Designing a minibinder for a YdhG-like protein

The target is a YdhG-like domain-containing protein, possibly just one domain of it.

Target sequence: MAHKTIKSYLASLSAERLEMVEAIRAVIAKNIGPQFEEGMQYGMPAWYLPHSEYEHGYHCDPKQPLPFASVASQKSHVGIYLFCIYCAPEEQERFVAEWKKTGCRLDMGKSCIRVKSFDQVPLPVIGRAIKRATAKKFVKAYEAVIPDAVKKKRAAKAKP

Starting binder, a helical protein of 81 residues: GEESEELREFLEELIRDAKSGKGPYARQFMLFEPPILQVKRGEMSVEEFVKILARSQGIDEIPEEMLKALKELMEKFIEEI

The two are predicted to dock like this:
């Protein structure tokens, strides 16, 4: 089911999943820079840099604003998707080290962070990572990972 | 053409890197997970997702026969994950 609002999405969750999603949303919202907006993106609660702040949007899907972070209840876990650390190798290493220091299980694999219980979510680690990822730092990191072919086409279209 | 062949190679390498966790596209794969989840929920077609992947490489046009082949390749991968 495609939810159009965060409120509608949250109303669909079990009590346990709502508690987890709300706690993660709260720590992100508390620490995120003022340039980011919260909304629904790709069917889940997300934070993104709106086109007014980054005109190109998401290079894969330019009608979408640039994704920053998202959180969703999946079948067997809650997924936490931190684009802000995926684009920045040094930040990802720091995030993983800080999470492991808490003793909480880290199930990150090659993609999202997967958490199955509330007591295994070190909210302060998430909060610090979000706070470090200012809009300026995030855009710089993101621009560094997009292919040169994309940048060349953007530059060619911008010519007077 | 040459762009469509480059796209096929990219998709094959992306799949390989996603499975191994290593290689030039392993980190880039992480950026595509939300659209993949939307495909799995039936809210986005595999064709739309292939076009997202093409645009990620600066490719705006895909010949029809290549698009069909890439859809089949990606359908198999999405079913595996």
């Amino acid at each position: 089911m495609a939810h159009k609002t965060i409120k509608s999405y949250l109303a669909s969750l079990s009590a346990e999943r709502l508690e987890m999603v709300e706690a993660i949303r709260a720590v992100i919202a508390k620490n995120i820079g003022p340039q980011f907006e919260e909304g629904m993106q790709y069917g889940m609660p997300a934070w993104y840099l709106p086109h007014s702040e980054y005109e190109h949007g998401y290079h894969c899907d330019p009608k979408q604003p640039l994704p920053f972070a998202s959180v969703a209840s999946q079948k067997s876990h809650v997924g936490i998707y931190l684009f802000c650390i995926y684009c920045a190798p040094e930040e990802q290493e720091r995030f993983v080290a800080e999470w492991k220091k808490t003793g909480c299980r880290l199930d990150m694999g090659k993609s999202c962070i997967r958490v199955k219980s509330f007591d295994q979510v070190p909210l302060p680690v998430i909060g610090r990572a979000i706070k470090r990822a200012t809009a300026k730092k995030f855009v710089k990191a993101y621009e560094a990972v997009i292919p040169d072919a994309v940048k060349k086409k953007r530059a060619a279209k911008a010519k007077p | 053409g040459e762009e469509s062949e480059e796209l096929r190679e990219f998709l094959e390498e992306l799949i390989r890197d996603a499975k191994s966790g290593k290689g030039p596209y392993a980190r880039q794969f992480m950026l595509f997970e939300p659209p993949i989840l939307q495909v799995k929920r039936g809210e986005m077609s595999v064709e739309e997702f292939v076009k997202i992947l093409a645009r990620s490489q600066g490719i705006d046009e895909i010949p029809e026969e290549m698009l069909k082949a890439l859809k089949e390749l990606m359908e198999k991968f999405i079913e595996e994950i």

The target site combines strand residues (Met44, Tyr81), helix residues (Phe83, Tyr86, Lys153) and loops (Tyr42, Tyr58 to Pro62, Lys110). All structures and binding effects here come from computer prediction, not laboratory measurement.

Each round swaps binder residues in the parent, the best design so far. The contact partners named are always target residues.

1. Arg27 hydrogen-bonds to the target's Tyr86 backbone and Gln92, Pro35 rests on Tyr42, and Ile52 on Cys60 and Asp61. What word describes the predicted binding effect of Arg27 to Trp, Pro35 to Met and Ile52 to Phe? Result: Decline, and a large one. No reliable pose emerges. Losing arginine's hydrogen bonds or adding bulk could be responsible, but the swaps cannot be separated.

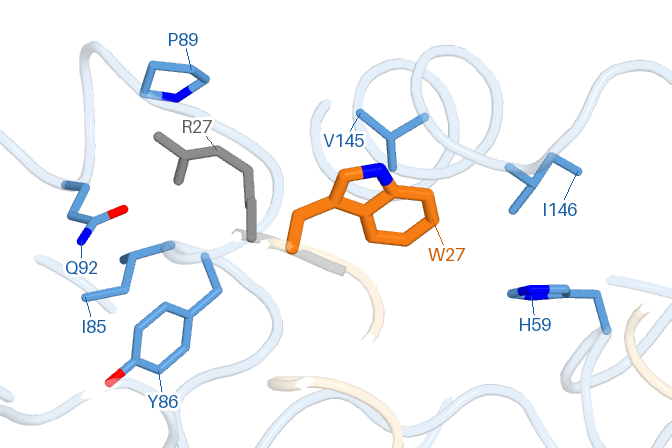
Arg27 to Trp near target Tyr86, Pro89 and Gln92, with the old side chain gray, the new one orange and target residues blue. Throughout, dashed lines are the polar contacts of just the one model drawn; a bond that most other predictions lack is treated as absent in the text.

2. Arg41 hydrogen-bonds to the backbone of target Tyr42, and Ser56 lies against Cys60. Gain, loss or no change from Arg41 to Phe with Ser56 to Glu? Result: A large predicted loss. The binder's placement is again uncertain. Phenylalanine cannot supply arginine's hydrogen bond, and glutamate may crowd the Cys60 loop.

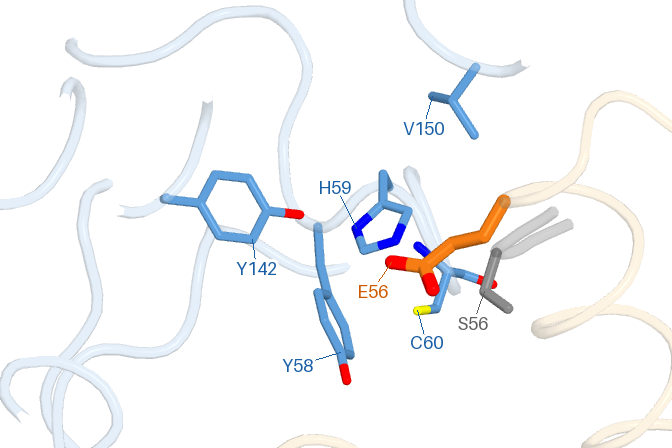
Ser56 to Glu, overlaid on the parent's pose, near target Tyr58, His59 and Cys60.

3. Leu37, in the second helix, leans on target Tyr81. Is Leu37 to Arg likely to make the binder stickier? Result: No, likely less sticky. Arginine leaves Tyr81 for Gln74, suggesting that this aromatic surface prefers a hydrophobic neighbor to a long, charged one.

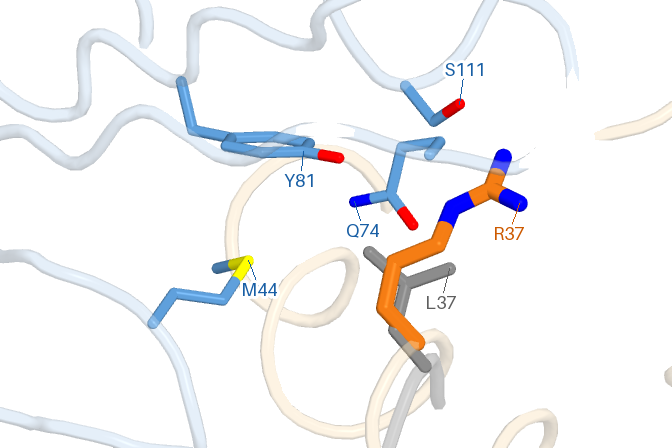
Leu37 to Arg among target Met44, Gln74 and Tyr81.

4. Ser56, in the third helix, still meets target Cys60. How would one sum up the binding effect of Ser56 to Gly? Result: Improvement, as modelled, making this the parent. Glycine only grazes His59, Cys60, Pro147 and Val150, and binder Glu3 loses its salt bridge to Lys153. Removing the side chain may ease a tight fit, consistent with the glutamate variant in round 2.

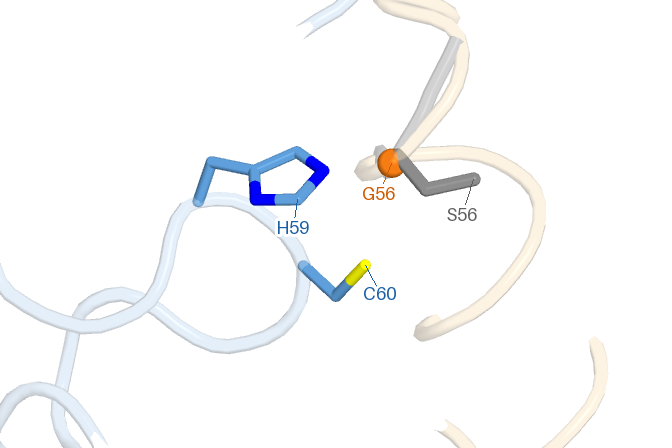
Ser56 to Gly beside target His59 and Cys60.

5. Glu33 touches target Tyr81 and hydrogen-bonds to Ser111 and the Cys112 backbone. Pro35 meets Tyr42, while Arg55 bonds to the Cys60 backbone and forms a salt bridge with Asp61. Gain, loss or no change from Glu33 to Ser, Pro35 to Leu and Arg55 to Val? Result: A predicted gain, and all three carry forward. Ser33 keeps Tyr81 and bonds to the Ser111 backbone, Leu35 spans Tyr42 and Tyr58, and Val55 retains only Cys60. Better hydrophobic packing may outweigh the lost salt bridge, though no swap earns individual credit.

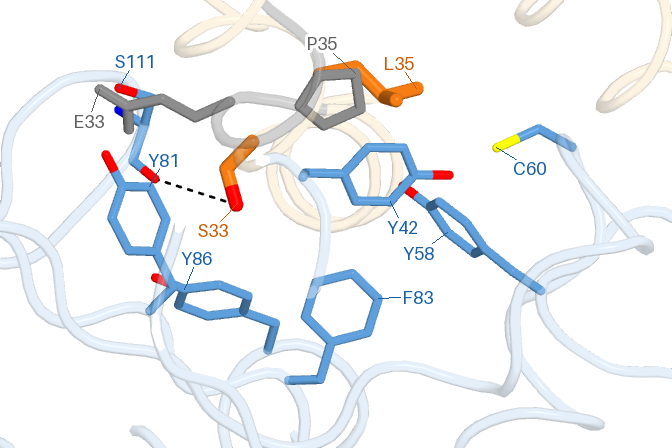
Glu33 to Ser and Pro35 to Leu near target Tyr42, Tyr58, Tyr81 and Ser111.

6. Phe10 has no lasting target contact, and Phe32 sits on Cys60. Should Phe10 to Tyr with Phe32 to Leu tighten binding? Result: Yes, tighter binding is expected, and both join the parent. Tyr10 skims Pro147, and Leu32 skims Tyr58 and Cys60. Elsewhere, binder Gln28 gains a hydrogen bond to the Val145 backbone and Val55 reaches Pro62, so the benefit may come from a resettled interface.

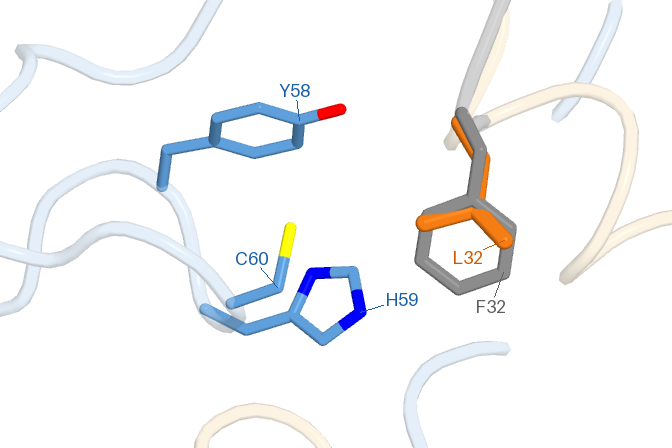
Phe32 to Leu near target Tyr58, His59 and Cys60.

7. Ile52, in the third helix, now contacts just target Cys60. What does Ile52 to His do to predicted binding? Result: Improvement, and histidine is kept. It packs against Cys60 and Asp61 and hydrogen-bonds to the Cys60 backbone, although binder Ser33 loses its bond to Ser111. A flat ring with a polar edge plausibly suits this partly polar loop.

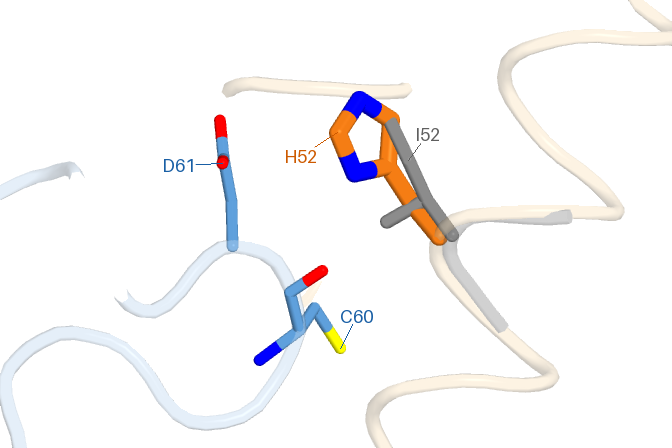
Ile52 to His beside target Cys60 and Asp61.

8. Phe29 lies along target Lys110, and Gln38 against Tyr42. Gain, loss or no change from Phe29 to Ile with Gln38 to Arg? Result: A computed loss. Arg38 adds a hydrogen bond to the Tyr42 backbone, but Ile29 hardly reaches Lys110, and binder Lys19 loses its backbone bond there. A looser hold on Lys110 may be the cost.

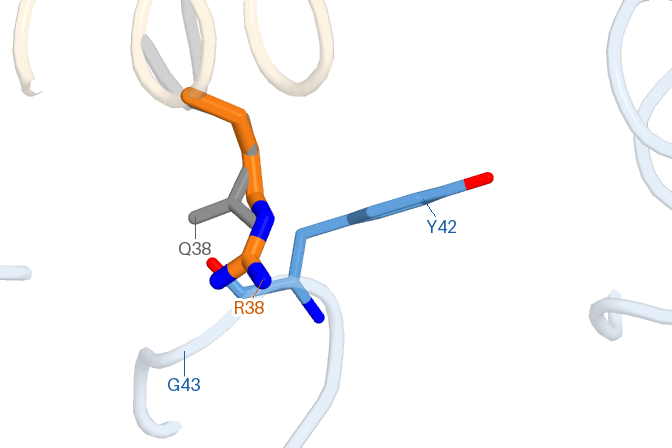
Gln38 to Arg beside target Tyr42 and Gly43.

9. Tyr10 brushes target Pro147, Gln57 rests on it, and Leu37 covers Met44, Gln74 and Tyr81. Are Tyr10 to Val, Leu37 to Ile and Gln57 to Asn likely to make the binder stickier? Result: No, likely about unchanged, so the parent stays. Val10 loses touch, Ile37 keeps only Met44, and Asn57 makes glancing contacts around Pro147. New packing by binder Pro34 and Leu35 may compensate.

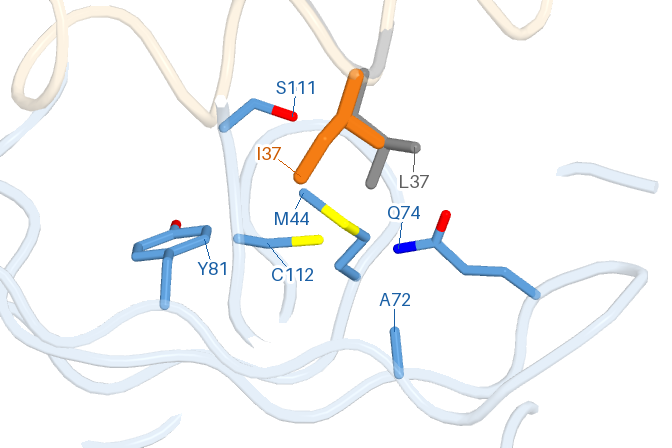
Leu37 to Ile near target Met44, Gln74 and Tyr81.

10. Gly21, in a loop, grazes target Lys110, Val55 covers Cys60 and Pro62, and Gln57 meets Pro147. What is the verdict on Gly21 to Ile, Val55 to Ile and Gln57 to Asp? Result: A predicted decline. Ile55 keeps valine's partners, and Asp57 scarcely meets Pro147. Ile21 packs against Lys110, but binder Ala18 and Lys19 lose their backbone bonds to it, perhaps because replacing flexible glycine reshapes the loop.

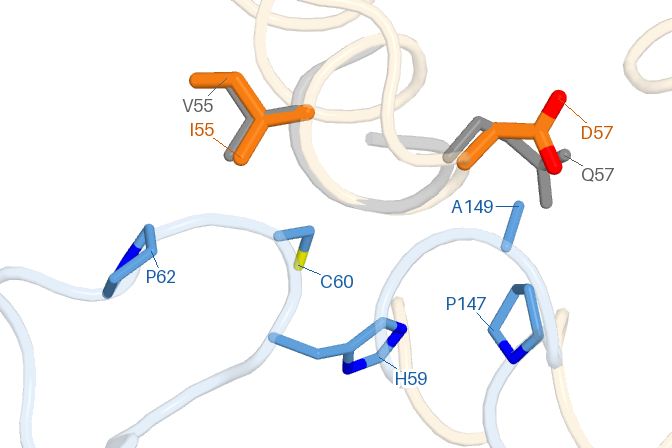
Val55 to Ile and Gln57 to Asp near target Cys60, Pro62 and Pro147.

11. Leu35 spans target Tyr42 and Tyr58, while Leu37 touches Met44, Gln74 and Tyr81. Gain, loss or no change from Leu35 to Ala with Leu37 to Ile? Result: Loss, by prediction. Ala35 has no stable contact, Ile37 drops Gln74, and binder His52 loses its hydrogen bond. Since Ile37 was tolerated in round 9, albeit with other swaps, alanine's short reach is the likelier cause.

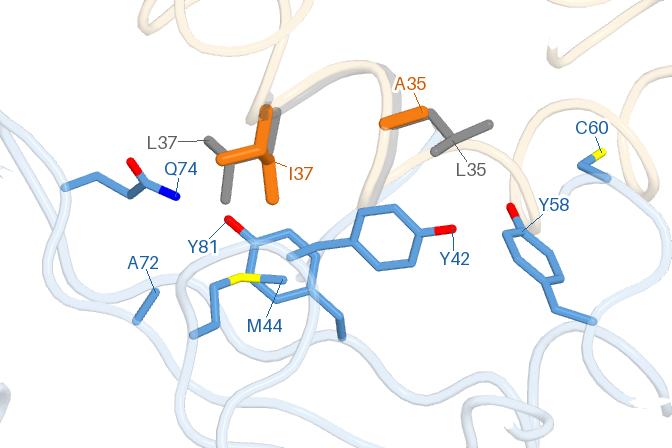
Leu35 to Ala and Leu37 to Ile near target Tyr42, Tyr58, Met44 and Tyr81.

12. His52 touches target Cys60 and Asp61 and bonds to the Cys60 backbone. Is His52 to Tyr likely to strengthen binding? Result: No, likely much the same, and histidine stays. Tyrosine keeps both partners without the hydrogen bond, while binder Leu35 picks up Cys60. The ring's packing may therefore matter more than that bond.

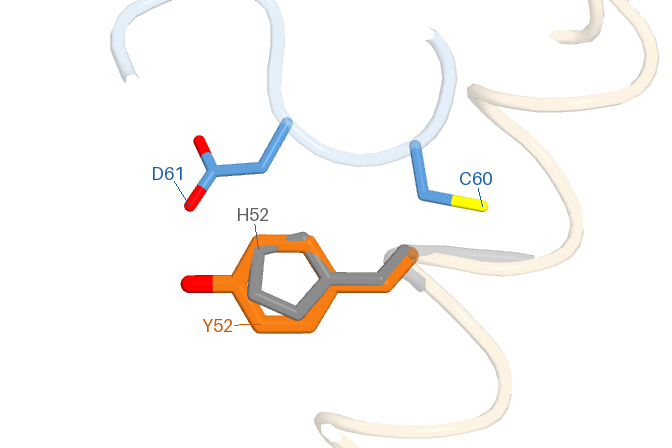
His52 to Tyr beside target Cys60 and Asp61.

13. Lys19, in the first helix, hydrogen-bonds through its backbone to target Lys110. What word fits the modelled effect of Lys19 to Ala? Result: Decline, a steep one. Ala19 keeps the bond, but binder Ala18 and Phe29 let go of Lys110, and His52 loses packing on Cys60. The effect seems indirect, and the contacts do not explain its size.

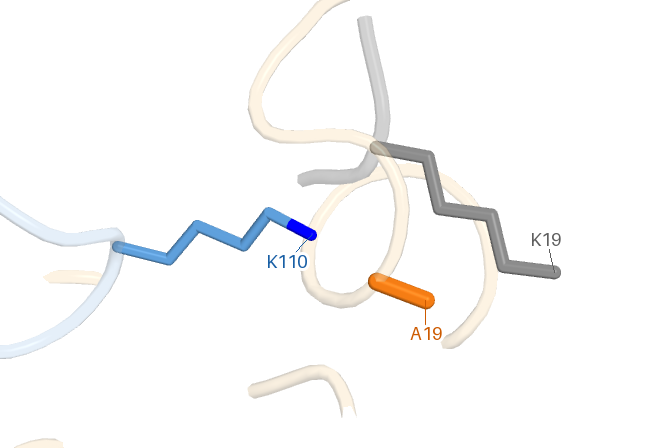
Lys19 to Ala beside target Lys110.

14. Leu31 nestles among target His59, Phe83, Cys87, Tyr142 and Val145, its backbone bonded to Tyr58. Ser33 touches Tyr81 and Ser111. Gain, loss or no change from Leu31 to Asn with Ser33 to Thr? Result: A large predicted loss. Asn31 keeps the backbone bond but packs only against Tyr142, while Thr33 retains its partners and bonds to Ser111. A polar amide in a largely hydrophobic pocket is the probable cause, though it is not tested alone.

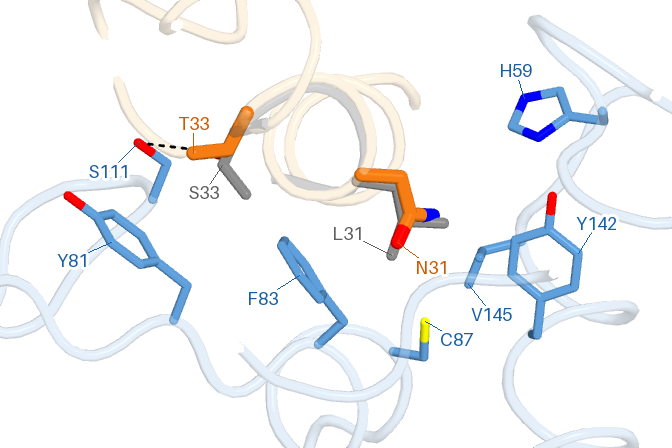
Leu31 to Asn and Ser33 to Thr near target Phe83, Tyr142, Val145, Tyr81 and Ser111.

15. Ser33 sits against target Tyr81 and Ser111. Is Ser33 to Glu, the starting residue, likely to make the binder stickier? Result: No, likely about unchanged, so serine remains. Glutamate keeps both contacts and hydrogen-bonds to Ser111. This position seems to accept short or long polar side chains, hinting that round 5 owed more to its other swaps.

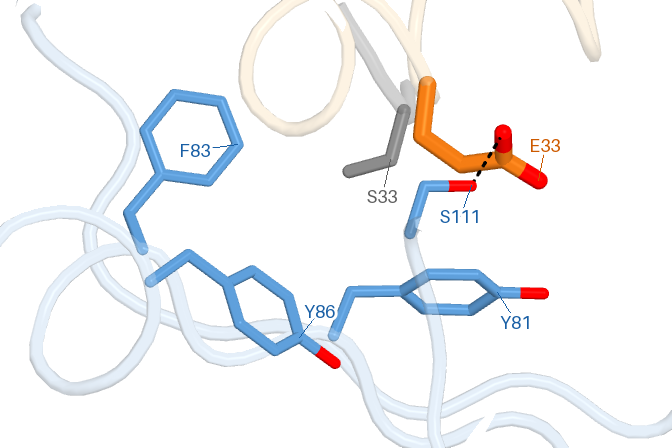
Ser33 to Glu near target Tyr81 and Ser111.

16. Val55 rests on target Cys60 and Pro62, and Gly58, in a binder loop, makes a backbone hydrogen bond to Lys153. What is the upshot of Val55 to Ala with Gly58 to Glu? Result: A computed decline. Ala55 only brushes His59 and Cys60. Glu58 meets Ala149 and Val150 and forms a salt bridge with Lys153, but binder Asp60 loses its own. Trading one bridge for another probably cannot repay the thinner packing.

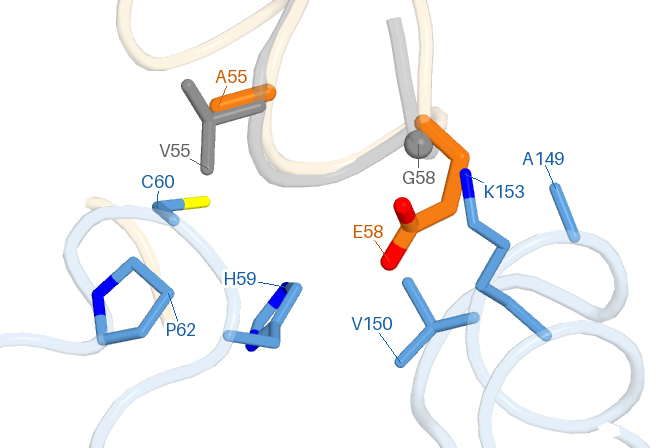
Val55 to Ala and Gly58 to Glu near target Cys60, Pro62, Val150 and Lys153.

17. Ser33 meets target Tyr81 and Ser111, and Leu35 meets Tyr42 and Tyr58. Gain, loss or no change from Ser33 to Pro with Leu35 to Phe? Result: A predicted loss. Pro33 keeps serine's partners and Phe35 adds Cys60 and Asp61, but binder Leu31 slips from Val145, Leu37 from Gln74, and Arg41 from the Ser73 backbone. Proline's rigidity or the bulky ring may shift the second helix.

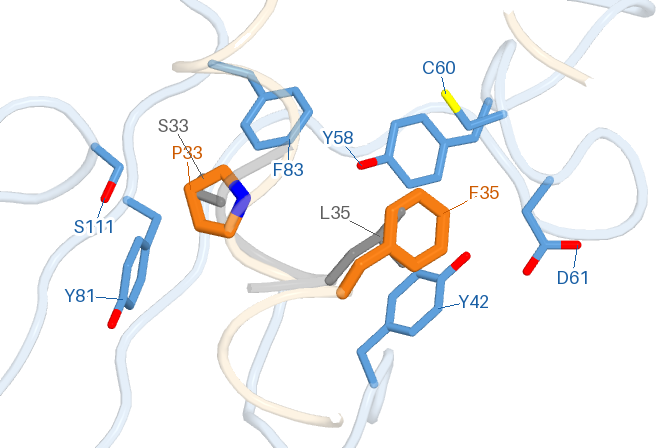
Ser33 to Pro and Leu35 to Phe near target Tyr81, Ser111, Tyr42 and Tyr58.

The best design comes from round 7 and carries Phe10 to Tyr, Phe32 to Leu, Glu33 to Ser, Pro35 to Leu, Ile52 to His, Arg55 to Val and Ser56 to Gly. It is predicted to bind far better than the starting binder, with a confidently modelled interface.

Final sequence: GEESEELREYLEELIRDAKSGKGPYARQFMLLSPLILQVKRGEMSVEEFVKHLAVGQGIDEIPEEMLKALKELMEKFIEEI

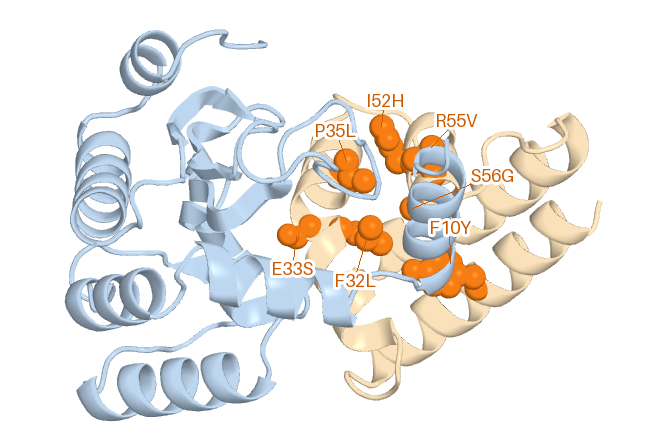
The final complex, with the target pale blue, the binder pale orange and side chains that differ from the start as orange spheres.

What does this target want? The predictions favor hydrophobic packing from the binder's second helix: Leu31 in the pocket by target Phe83 and Tyr142, Leu35 across Tyr42 and Tyr58, and Leu37 on Met44 and Tyr81. Near the target's Cys60 loop, they favor histidine or tyrosine at binder position 52, valine at 55 and glycine at 56. Position 33 accepts serine or glutamate.

At the edges, they favor keeping binder Lys19 and Phe29 by target Lys110, Arg27 by Tyr86 and Gln92, and Gly58 and Asp60 by Lys153. They disfavor arginine at 37 and alanine at 19 and, on the weaker evidence of combined swaps, a polar residue at 31, alanine at 35 or 55, and replacing Gly21. An added hydrogen bond or salt bridge does not reliably improve predicted binding when existing contacts are disturbed.